Interviewer: The target is a YbjN domain-containing protein from Streptomyces, with this sequence: MRACPGRRPREVATSATTRFEALLRDYQTPEVVEGVLAVLRVWEGQDGHHVYGKGNETSCFPTMEVGGPSESRAVWQIAIYPVSGTVEVVFQHLKRRPPFDDEPLRRALMDRFNTVDGIDLAEAKLDLRPSFPLEAFAGHGEDIRAVLEWFVHEVALAEARRPFDEDSVQAAF
The starting binder is a nanobody, numbered sequentially along its chain: EVQLVESGGGVVQPGGSLRLSCVASRINTKNFYNAWYRQTPGNQRDWLATIFNDELEEYADSVKGRFTVSRDNAKNTVYLQMNSLRPEDTALYYCRDVLRSYWGQGTLVTVSS

Predicted complex (target, then binder):
């Protein structure tokens, strides 16, 4: 089981970032390295950040914070493994929280990944952590970005539609 | 800290139109997922519309075709254009930065003759 590291400012977290990139460069081709980092840069440009695992392969989780100051939650959908050269889709974690606790929506995420050339996630693993080659991630960055954007849109829509407690508004009327 | 300020509320006759504005200050980010809500006394806040960074829009069934959300990123402003207003649209209207869950103070819309 892999622990999710704590949140930290991007500027002071460069040691884990440096280790991830070094492993990526050591084990992957320059083309794969460039493709991976390009997608991660786009993610940062959408106010995302990266959380790094503490395991042997300093994995990378493109992550976004959702919710207010009292209930902020980190959301992510993939884990990137620089040594083994794989990307996991973390359905096992997604199924435990809205909106992807909804199986049809989780299946839609799997189907969207499976439209990308080189990705073929098995339906039997819809509740697990199926993986695909890092080459597919790196080589189809625009398609991957579209899947990641769709994921964020669904999370944001679910949060927007979430019921809220009543507030007193009688004074305004 | 983020501040959202709604404006544009007022009194309008049935069938009329209003455009609400939500100006975000102290946001230094390009990702700005906004939603509009309304609330009447004794009721929950009702979600009305959401606009995403890529300008994809989602609407509640109750306002589809009458309300339009839009955005001007250069001004950090989101708009809610409300057309064909009805008395049941009378409410306090709020905007929200969805991902960070910041709310504005609300702007009152009254639809009455």
């Amino acid at each position: 089981m892999r622990a999710c590291p704590g949140r930290r400012p991007r500027e002071v977290a460069t040691s884990a970032t440096t280790r991830f990139e070094a492993l990526l460069r050591d084990y992957q081709t320059p083309e794969v390295v460039e493709g991976v980092l390009a997608v991660l840069r786009v993610w940062e440009g959408q106010d995302g950040h990266h959380v790094y695992g503490k395991g042997n392969e300093t994995s990378c989780f493109p992550t976004m914070e959702v919710g207010g100051p009292s209930e902020s939650r980190a959301v992510w959908q993939i884990a990137i493994y620089p040594v083994s050269g794989t990307v996991e889709v973390v359905f096992q974690h997604l199924k435990r929280r809205p909106p992807f606790d909804d199986e049809p929506l989780r299946r839609a995420l799997m189907d969207r990944f499976n439209t990308v050339d080189g990705i073929d996630l098995a339906e039997a693993k819809l509740d697990l952590r199926p993986s695909f080659p890092l080459e597919a991630f790196a080589g189809h960055g625009e398609d991957i970005r579209a899947v990641l954007e769709w994921f964020v849109h669904e999370v944001a829509l679910a949060e927007a539609r979430r019921p809220f407690d009543e507030d007193s508004v009688q004074a305004a009327f | 800290e983020v501040q959202l300020v709604e404006s544009g509320g007022g009194v309008v006759q049935p069938g009329g139109s209003l455009r609400l504005s939500c100006v975000a200050s102290r946001i230094n980010t390009k990702n700005f997922y906004n939603a509009w809500y309304r609330q009447t006394p004794g009721n929950q806040r009702d979600w009305l519309a959401t606009i995403f960074n890529d300008e994809l829009e989602e609407y509640a069934d109750s306002v589809k075709g009458r309300f339009t959300v839009s955005r001007d990123n250069a001004k950090n402003t989101v708009y809610l254009q409300m057309n064909s207003l009805r008395p049941e649209d009378t409410a306090l209207y709020y905007c929200r930065d969805v991902l960070r869950s910041y709310w504005g103070q609300g702007t009152l819309v009254t639809v009455s003759s």
Where does it sit on the target?

Designer: On a patch made of helix and loop. The helix side includes the target's H153, A156, L157, E159, A160 and R161; the loop side includes D47, the M64 to P69 stretch and F164. In the binder, CDR1 reaches Q46 and D47 through N31, CDR2 places F52 on H153, and CDR3 does the most varied work: R96 forms a salt bridge with E159, V98 packs against A156, E159 and A160, and L99 sits on V66 and A156. Every structure here, and every gain, loss or tie, is a computer's estimate and not a laboratory measurement.

Interviewer: Take two CDR3 mutations together, R96F and V98L. Would that variant bind the target less well than the baseline?

Designer: Yes, far less well, by prediction. In the baseline, R96 pairs with the target's E159 and also bonds to its backbone, while V98 fills a small space beside A156 and A160. The double variant has no reliably predicted pose, so its new contacts can't be read. Phenylalanine has no charge to offer E159, which may be part of the problem, but the pair can't be separated here. The baseline stays.

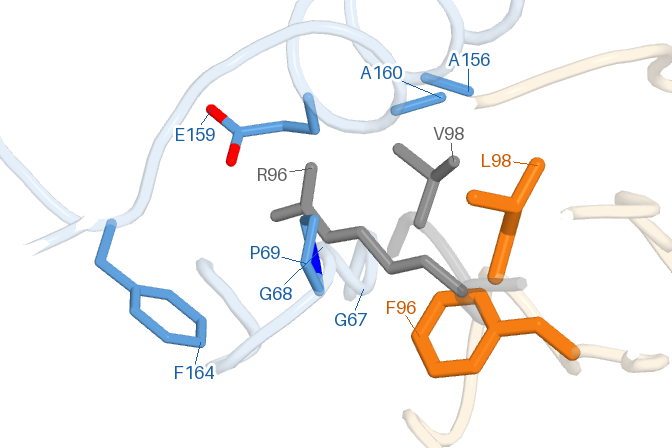
R96F and V98L in CDR3, near E159, A160 and F164 of the target (old side chains gray, new ones orange, target residues blue). Each close-up shows one of several predicted models, with close polar atoms joined by dashes; some don't hold up in repeat predictions, and the text doesn't count them.

Interviewer: I wonder if you could help me understand the effect of F52L, in CDR2, on how well the binder recognises the target.

Designer: Recognition is predicted to improve. F52 packs only on the target's H153; L52 keeps that contact and adds L157. Nearby, T50 also comes to rest on L157, and E58 gains a salt bridge with R161, though W47 gives up its own contact with L157. My inference is that the smaller, flexible leucine suits this greasy stretch of helix better than a bulky ring. L52 joins the baseline.

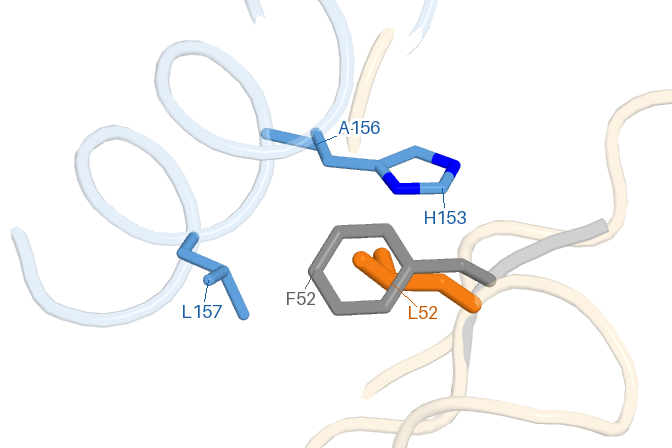
F52L in CDR2, beside H153, A156 and L157 of the target.

Interviewer: How does combining N31S in CDR1 with R100T in CDR3 alter the way the binder recognises the target?

Designer: Recognition worsens, according to the model. N31 packs on the target's Q46 and bonds to its backbone, and R100 forms a salt bridge with D47. S31 only grazes D47, and T100 makes no more than slight contact with G67 and G68. Both replacements are shorter, and threonine lacks arginine's charge, so the loss probably reflects weaker hold on this loop. How much each contributes is unknown. The baseline is unchanged.

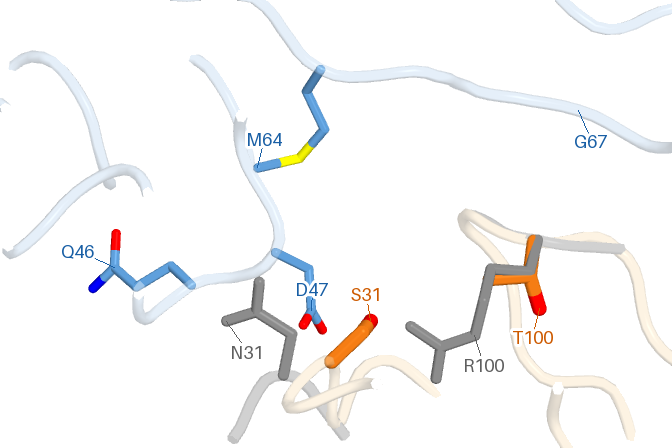
N31S and R100T, facing Q46, D47 and G67 of the target.

Interviewer: Does pairing N31T in CDR1 with N53T in CDR2 make the binder–target association less stable?

Designer: No, the association is predicted to become more stable. T31 still packs on the target's Q46 and swaps the old bond to that residue's backbone for one to D47. Its neighbour N28 now bonds to D47 and to the backbone of G45. Position 53 merely brushes H153 before and after, so the visible changes cluster around CDR1, which may be where the benefit arises; the pair isn't split, though. Both threonines join the baseline.

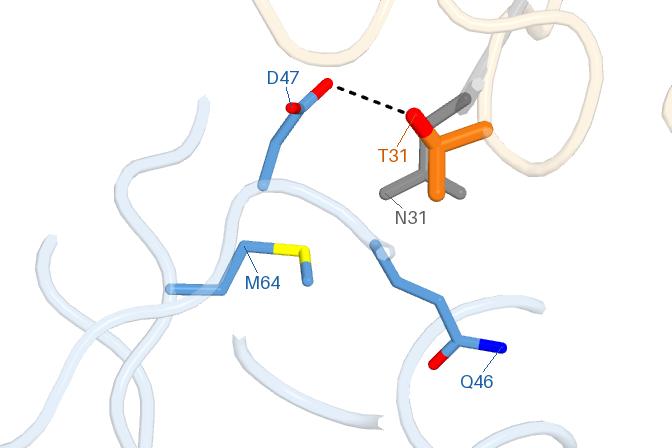
N31T in CDR1, beside Q46, D47 and M64 of the target.

Interviewer: Would you kindly tell me whether a T31S and L56D variant is a gain or a loss for binding, in your view?

Designer: Seemingly a loss, on the predictions. T31 trades its grip on the target's Q46 and D47 for a faint touch on Q46, and N28 lets go of G45 and D47. In CDR2, L56 packs on H153, whereas D56 has no lasting contact. Serine lacks threonine's methyl group and aspartate is a poor stand-in for a greasy side chain, so either mutation could plausibly hurt. The baseline keeps T31 and L56.

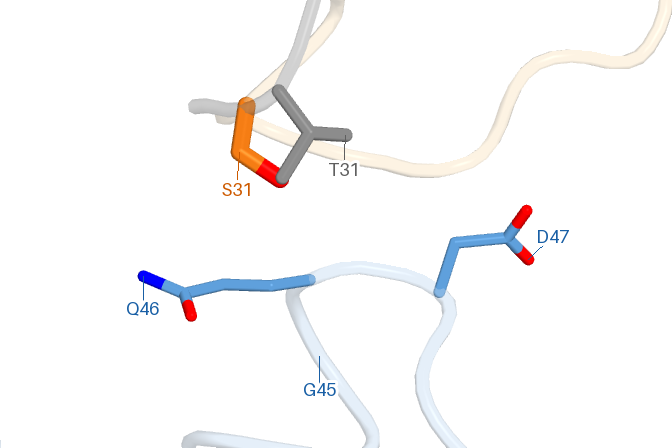
T31S in CDR1, near G45, Q46 and D47 of the target.

Interviewer: I'm planning to introduce L52G and R100L together. What happens to binding?

Designer: Binding is expected to decrease sharply. L52 covers the target's H153 and L157, and glycine, with no side chain, covers neither. R100 gives up its salt bridge with D47, since leucine is uncharged and only skims G67, G68 and P69. W47 regains L157, which evidently doesn't compensate. Losing a greasy contact and a charge pair at once fits a large drop, but the shares are unknown. Neither mutation is kept.

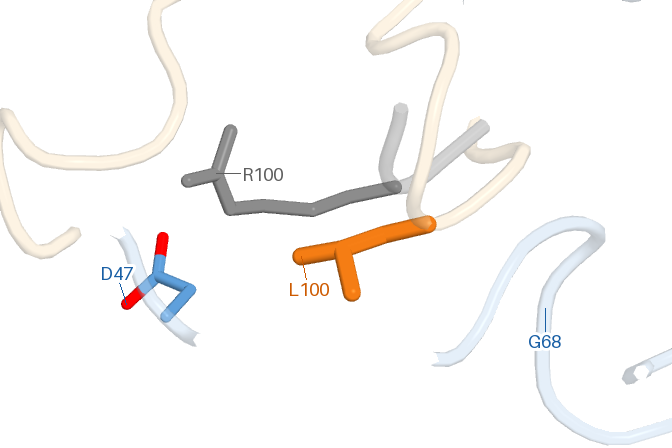
R100L in CDR3, near D47 and G68 of the target.

Interviewer: Would a variant carrying N28D in CDR1 and V98I in CDR3 bind the target less well than the baseline?

Designer: No, about as well, by prediction. That is instructive, because N28 loses all its contacts with the target's G45 and D47 when it becomes aspartate, perhaps because D47 is also negative. I98 keeps all of V98's packing on A156, E159 and A160. Either the N28 contacts are worth little, or something offsets them. The baseline stays as it is.

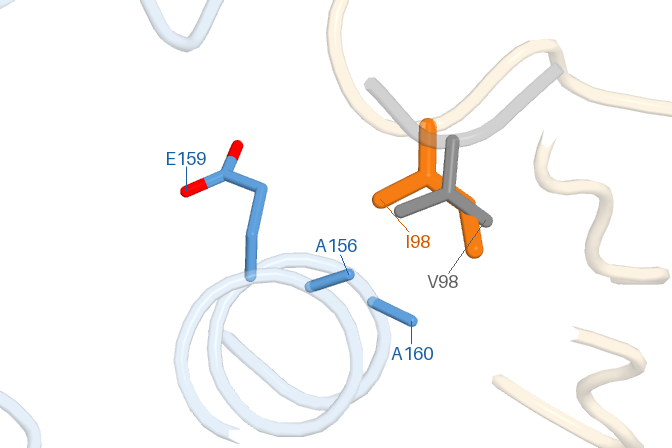
V98I in CDR3, against A156, E159 and A160 of the target.

Interviewer: Then consider V98I alone. What is its effect on how well the binder recognises the target?

Designer: Recognition looks essentially the same in the model. Isoleucine packs on the same three target residues, A156, E159 and A160, and the only listed loss is T50's contact with A160. Valine and isoleucine are both greasy and branched, so the pocket seems to accept either. It also suggests that N28D cost little in the previous variant. V98 remains in the baseline.

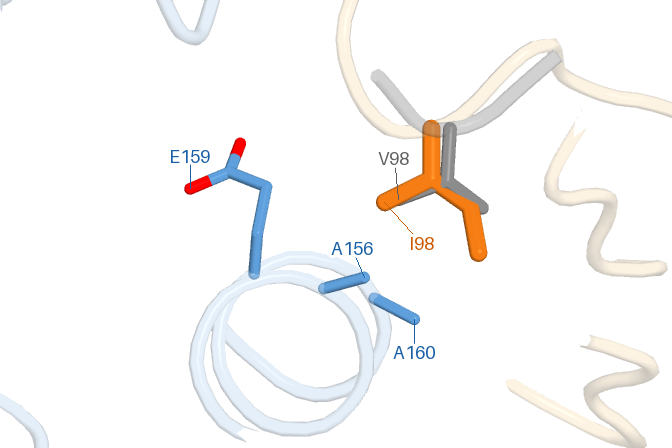
V98I as a single mutation, with A156, E159 and A160 of the target.

Interviewer: How does E58K in CDR2, combined with V98H in CDR3, alter the way the binder recognises the target?

Designer: Recognition worsens greatly, the predictions say. E58 forms a salt bridge with the target's R161; K58 keeps only packing on L157 and puts a positive charge near another one. H98 gains a bond to the backbone of A156 but no longer packs on E159. A poor charge match and a more polar side chain in a greasy spot could each contribute. This variant can't say which matters more, and the baseline holds.

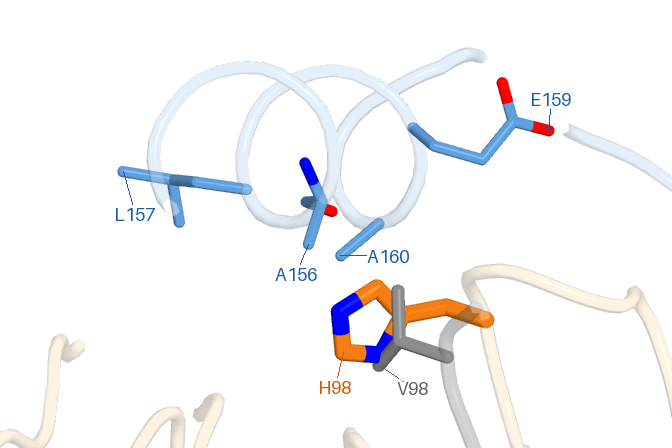
V98H in CDR3, near A156, L157, E159 and A160 of the target.

Interviewer: Does L99F, also in CDR3, make the association less stable?

Designer: No, predicted stability is about the same. L99 packs on the target's V66 and A156 and shares a backbone bond with G67. F99 keeps all that and spreads onto M64, V152 and V155, with a further backbone bond to G68. Meanwhile N28 loses its contacts with G45 and D47. The contacts don't explain why so much added packing brings no benefit. The baseline keeps L99.

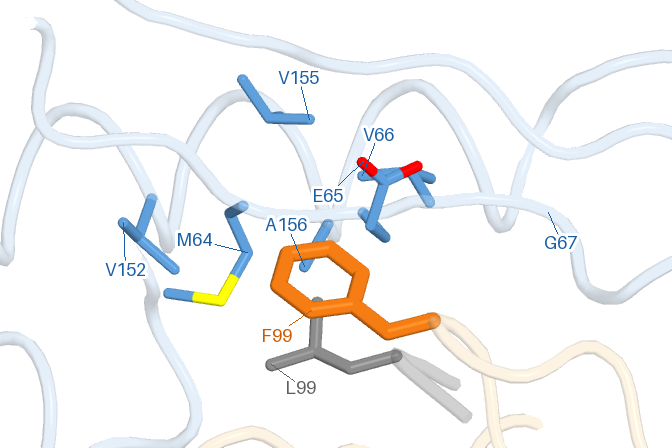
L99F in CDR3, among M64, V66, V152, V155 and A156 of the target.

Interviewer: Would you say L52F, which puts the starting residue back in CDR2, is a gain or a loss for binding?

Designer: Seemingly a loss, by prediction. F52 holds on to the target's H153 but gives up L157, and T50 loses L157 and A160 as well. This agrees with the earlier benefit of F52L, now against a baseline with the two threonines. Again, the ring's bulk is the likely reason. L52 stays.

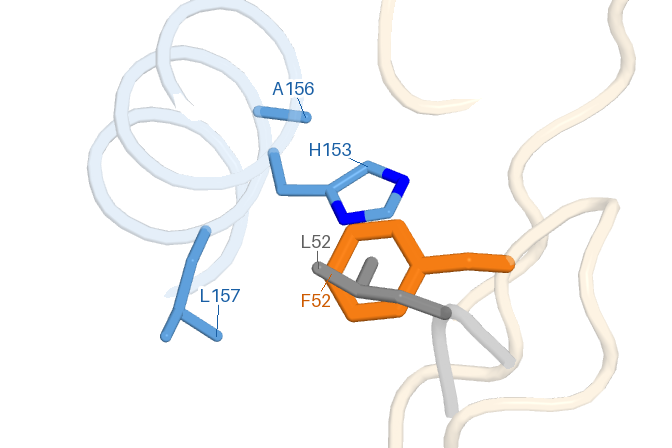
L52F in CDR2, beside H153, A156 and L157 of the target.

Interviewer: I'm planning to introduce L99I with S101Q, both in CDR3. What happens to binding?

Designer: Binding is predicted to decrease. I99 picks up the target's M64 but loses V66 and the backbone bond with G67. Q101 adds packing on G68 and a bond to E159, yet these extras don't rescue the variant. Isoleucine's branching close to the backbone may suit this strand-like pairing with G67 less well in this context, but the two mutations aren't separated. Neither is carried forward.

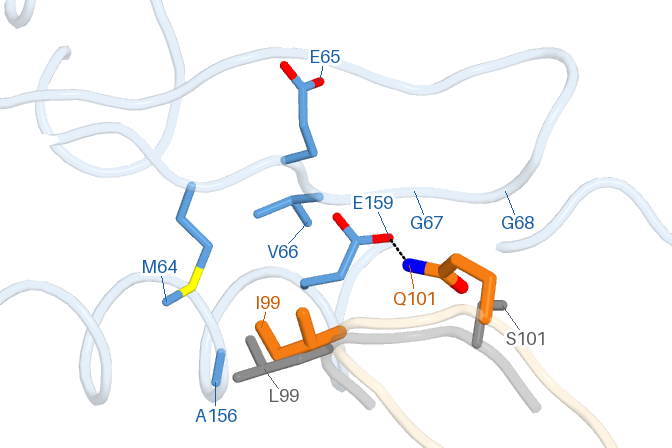
L99I and S101Q in CDR3, near M64, V66, G67 and E159 of the target.

Interviewer: Would the V98H variant, without any change at E58, bind less well than the baseline?

Designer: Yes, far less well, in the model. H98 bonds to the backbone of the target's A156 and packs on A156 and A160, but contact with E159 goes, as do N28's contacts. So histidine alone is enough for a large predicted loss, probably because a polar ring fits this greasy spot poorly. What E58K added to the earlier pair remains unknown. V98 stays in the baseline.

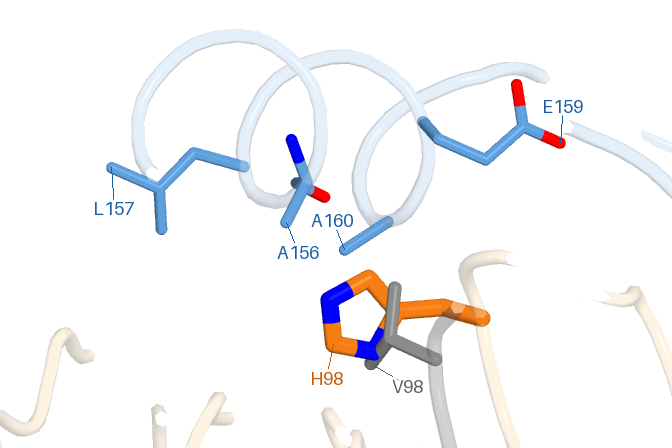
V98H as a single mutation, near A156, E159 and A160 of the target.

Interviewer: Help me understand the effect of Y33I in CDR1 together with S101P in CDR3.

Designer: Recognition suffers badly, on the predictions. Y33 packs on the target's H153 and A156 and bonds to H153; I33 keeps only A156. P101 shifts its packing from G67 to G68. T53 does gain bonds to E149 and H153, without rescuing the variant. Isoleucine has no hydroxyl group and no aromatic ring, so losing tyrosine may weigh heavily, though proline's rigidity could matter too. The baseline is unchanged.

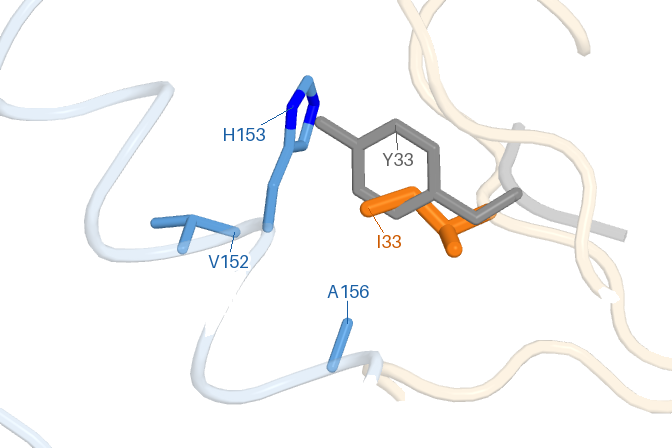
Y33I in CDR1, near V152, H153 and A156 of the target.

Interviewer: How does R96D, in CDR3, alter the way the binder recognises the target?

Designer: Recognition is predicted to worsen greatly. R96 packs on the target's E159 and forms a salt bridge with it. D96 has no lasting contact, and the whole binder shifts in its predicted position. The simplest inference is charge: aspartate brings a negative group towards a negative residue. R96 stays.

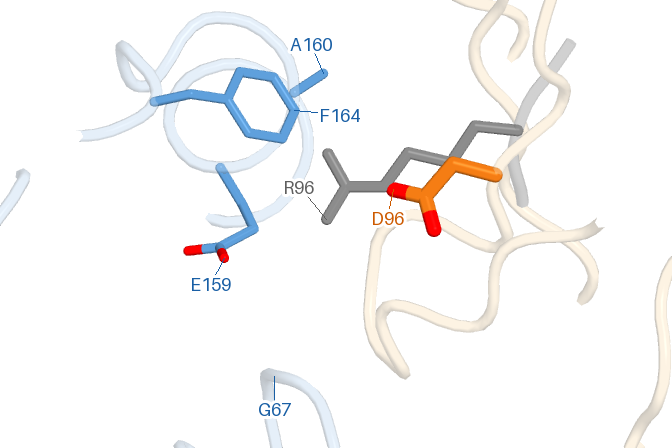
R96D in CDR3, near E159, A160 and F164 of the target.

Interviewer: Does T31Q in CDR1, combined with R100Q in CDR3, make the association less stable?

Designer: No, stability is predicted to be about the same. Q31 still packs on the target's Q46, adds a bond to it, and reaches D47 through its own backbone. Q100 loses the salt bridge with D47 and only skims the nearby glycines. Perhaps the longer, polar Q31 offsets that loss, or perhaps the salt bridge is worth little here. The baseline keeps T31 and R100.

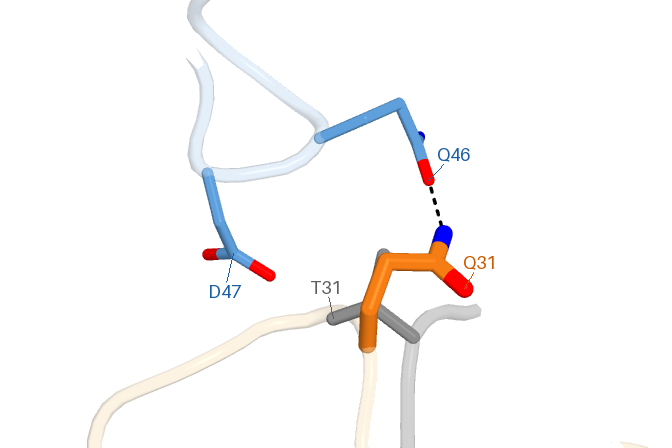
T31Q in CDR1, facing Q46 and D47 of the target.

Interviewer: Is L52P, in CDR2, a gain or a loss for binding, in your view?

Designer: Seemingly a large loss, by prediction. P52 still packs on the target's H153 but not on L157. Around it, Y33 loses its bond to H153, L56 its packing there, and T50 its contact with A160. Proline is rigid, so it may disturb the loop as well as shorten its reach. L52 remains.

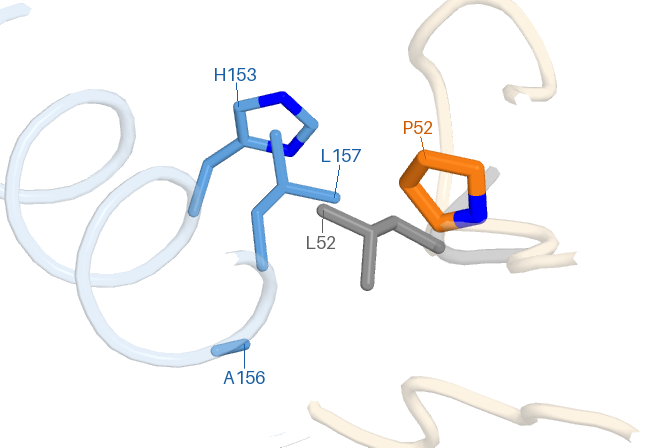
L52P in CDR2, beside H153, A156 and L157 of the target.

Interviewer: I'm planning to introduce V98I and L99R together in CDR3. What happens to binding?

Designer: Binding is predicted to increase. I98 keeps its packing on the target's A156, E159 and A160 and gains a backbone bond with G67. R99 gives up V66 and A156, but its side chain bonds to the backbone of Q46 and D47 and packs on M64, while its own backbone pairs with G67 and G68. A long, polar, positive side chain plausibly suits this loop, where D47 is negative. V98I alone made little difference, so the benefit seems to need L99R, by itself or in partnership. Both mutations join the baseline.

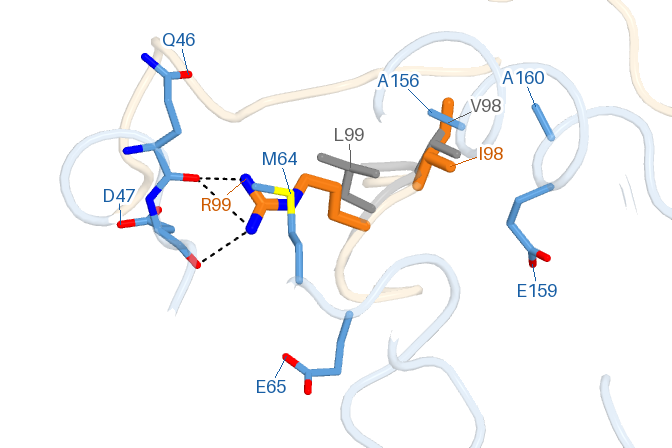
V98I and L99R in CDR3, near Q46, D47, M64, A156 and E159 of the target.

Interviewer: Which design stands as the best overall, then?

Designer: This last one, carrying N31T, F52L, N53T, V98I and L99R. It is predicted to bind far better than the starting nanobody, with a confidently modelled interface. Its sequence is: EVQLVESGGGVVQPGGSLRLSCVASRINTKTFYNAWYRQTPGNQRDWLATILTDELEEYADSVKGRFTVSRDNAKNTVYLQMNSLRPEDTALYYCRDIRRSYWGQGTLVTVSS

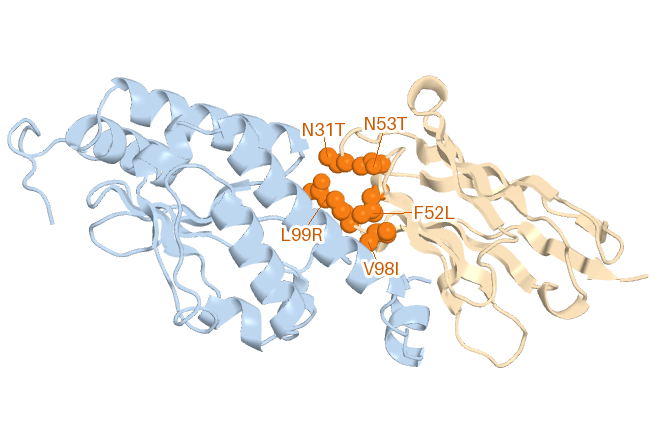
The whole complex, target pale blue and binder pale orange, with the side chains that differ from the start shown as orange spheres.

Interviewer: What does this target want from a binder?

Designer: The predictions favor a greasy centre with well-matched charges around it. At 52, leucine fits H153 and L157; phenylalanine does worse and proline much worse, and glycine appears only in a much weaker pair. At 98, valine and isoleucine are interchangeable on their own, while histidine is best avoided. At 96, keep a positive charge facing E159, because aspartate is strongly disfavored.

Position 99 is more tolerant: leucine and phenylalanine score alike, and arginine, tested only alongside V98I, looks better because it reaches the Q46 and D47 loop. At 31, threonine or glutamine seems suitable and serine less so, although every change there came with a partner. Y33, L56 and E58 also look worth keeping, for their contacts with H153, H153 and R161 respectively, but each was changed only in a pair. R100's salt bridge with D47 is less certain, since one variant without it holds steady.

The broader caution is that more contacts don't guarantee better predicted binding: L99F gains several for no benefit, and N28 can lose all of its own at little cost.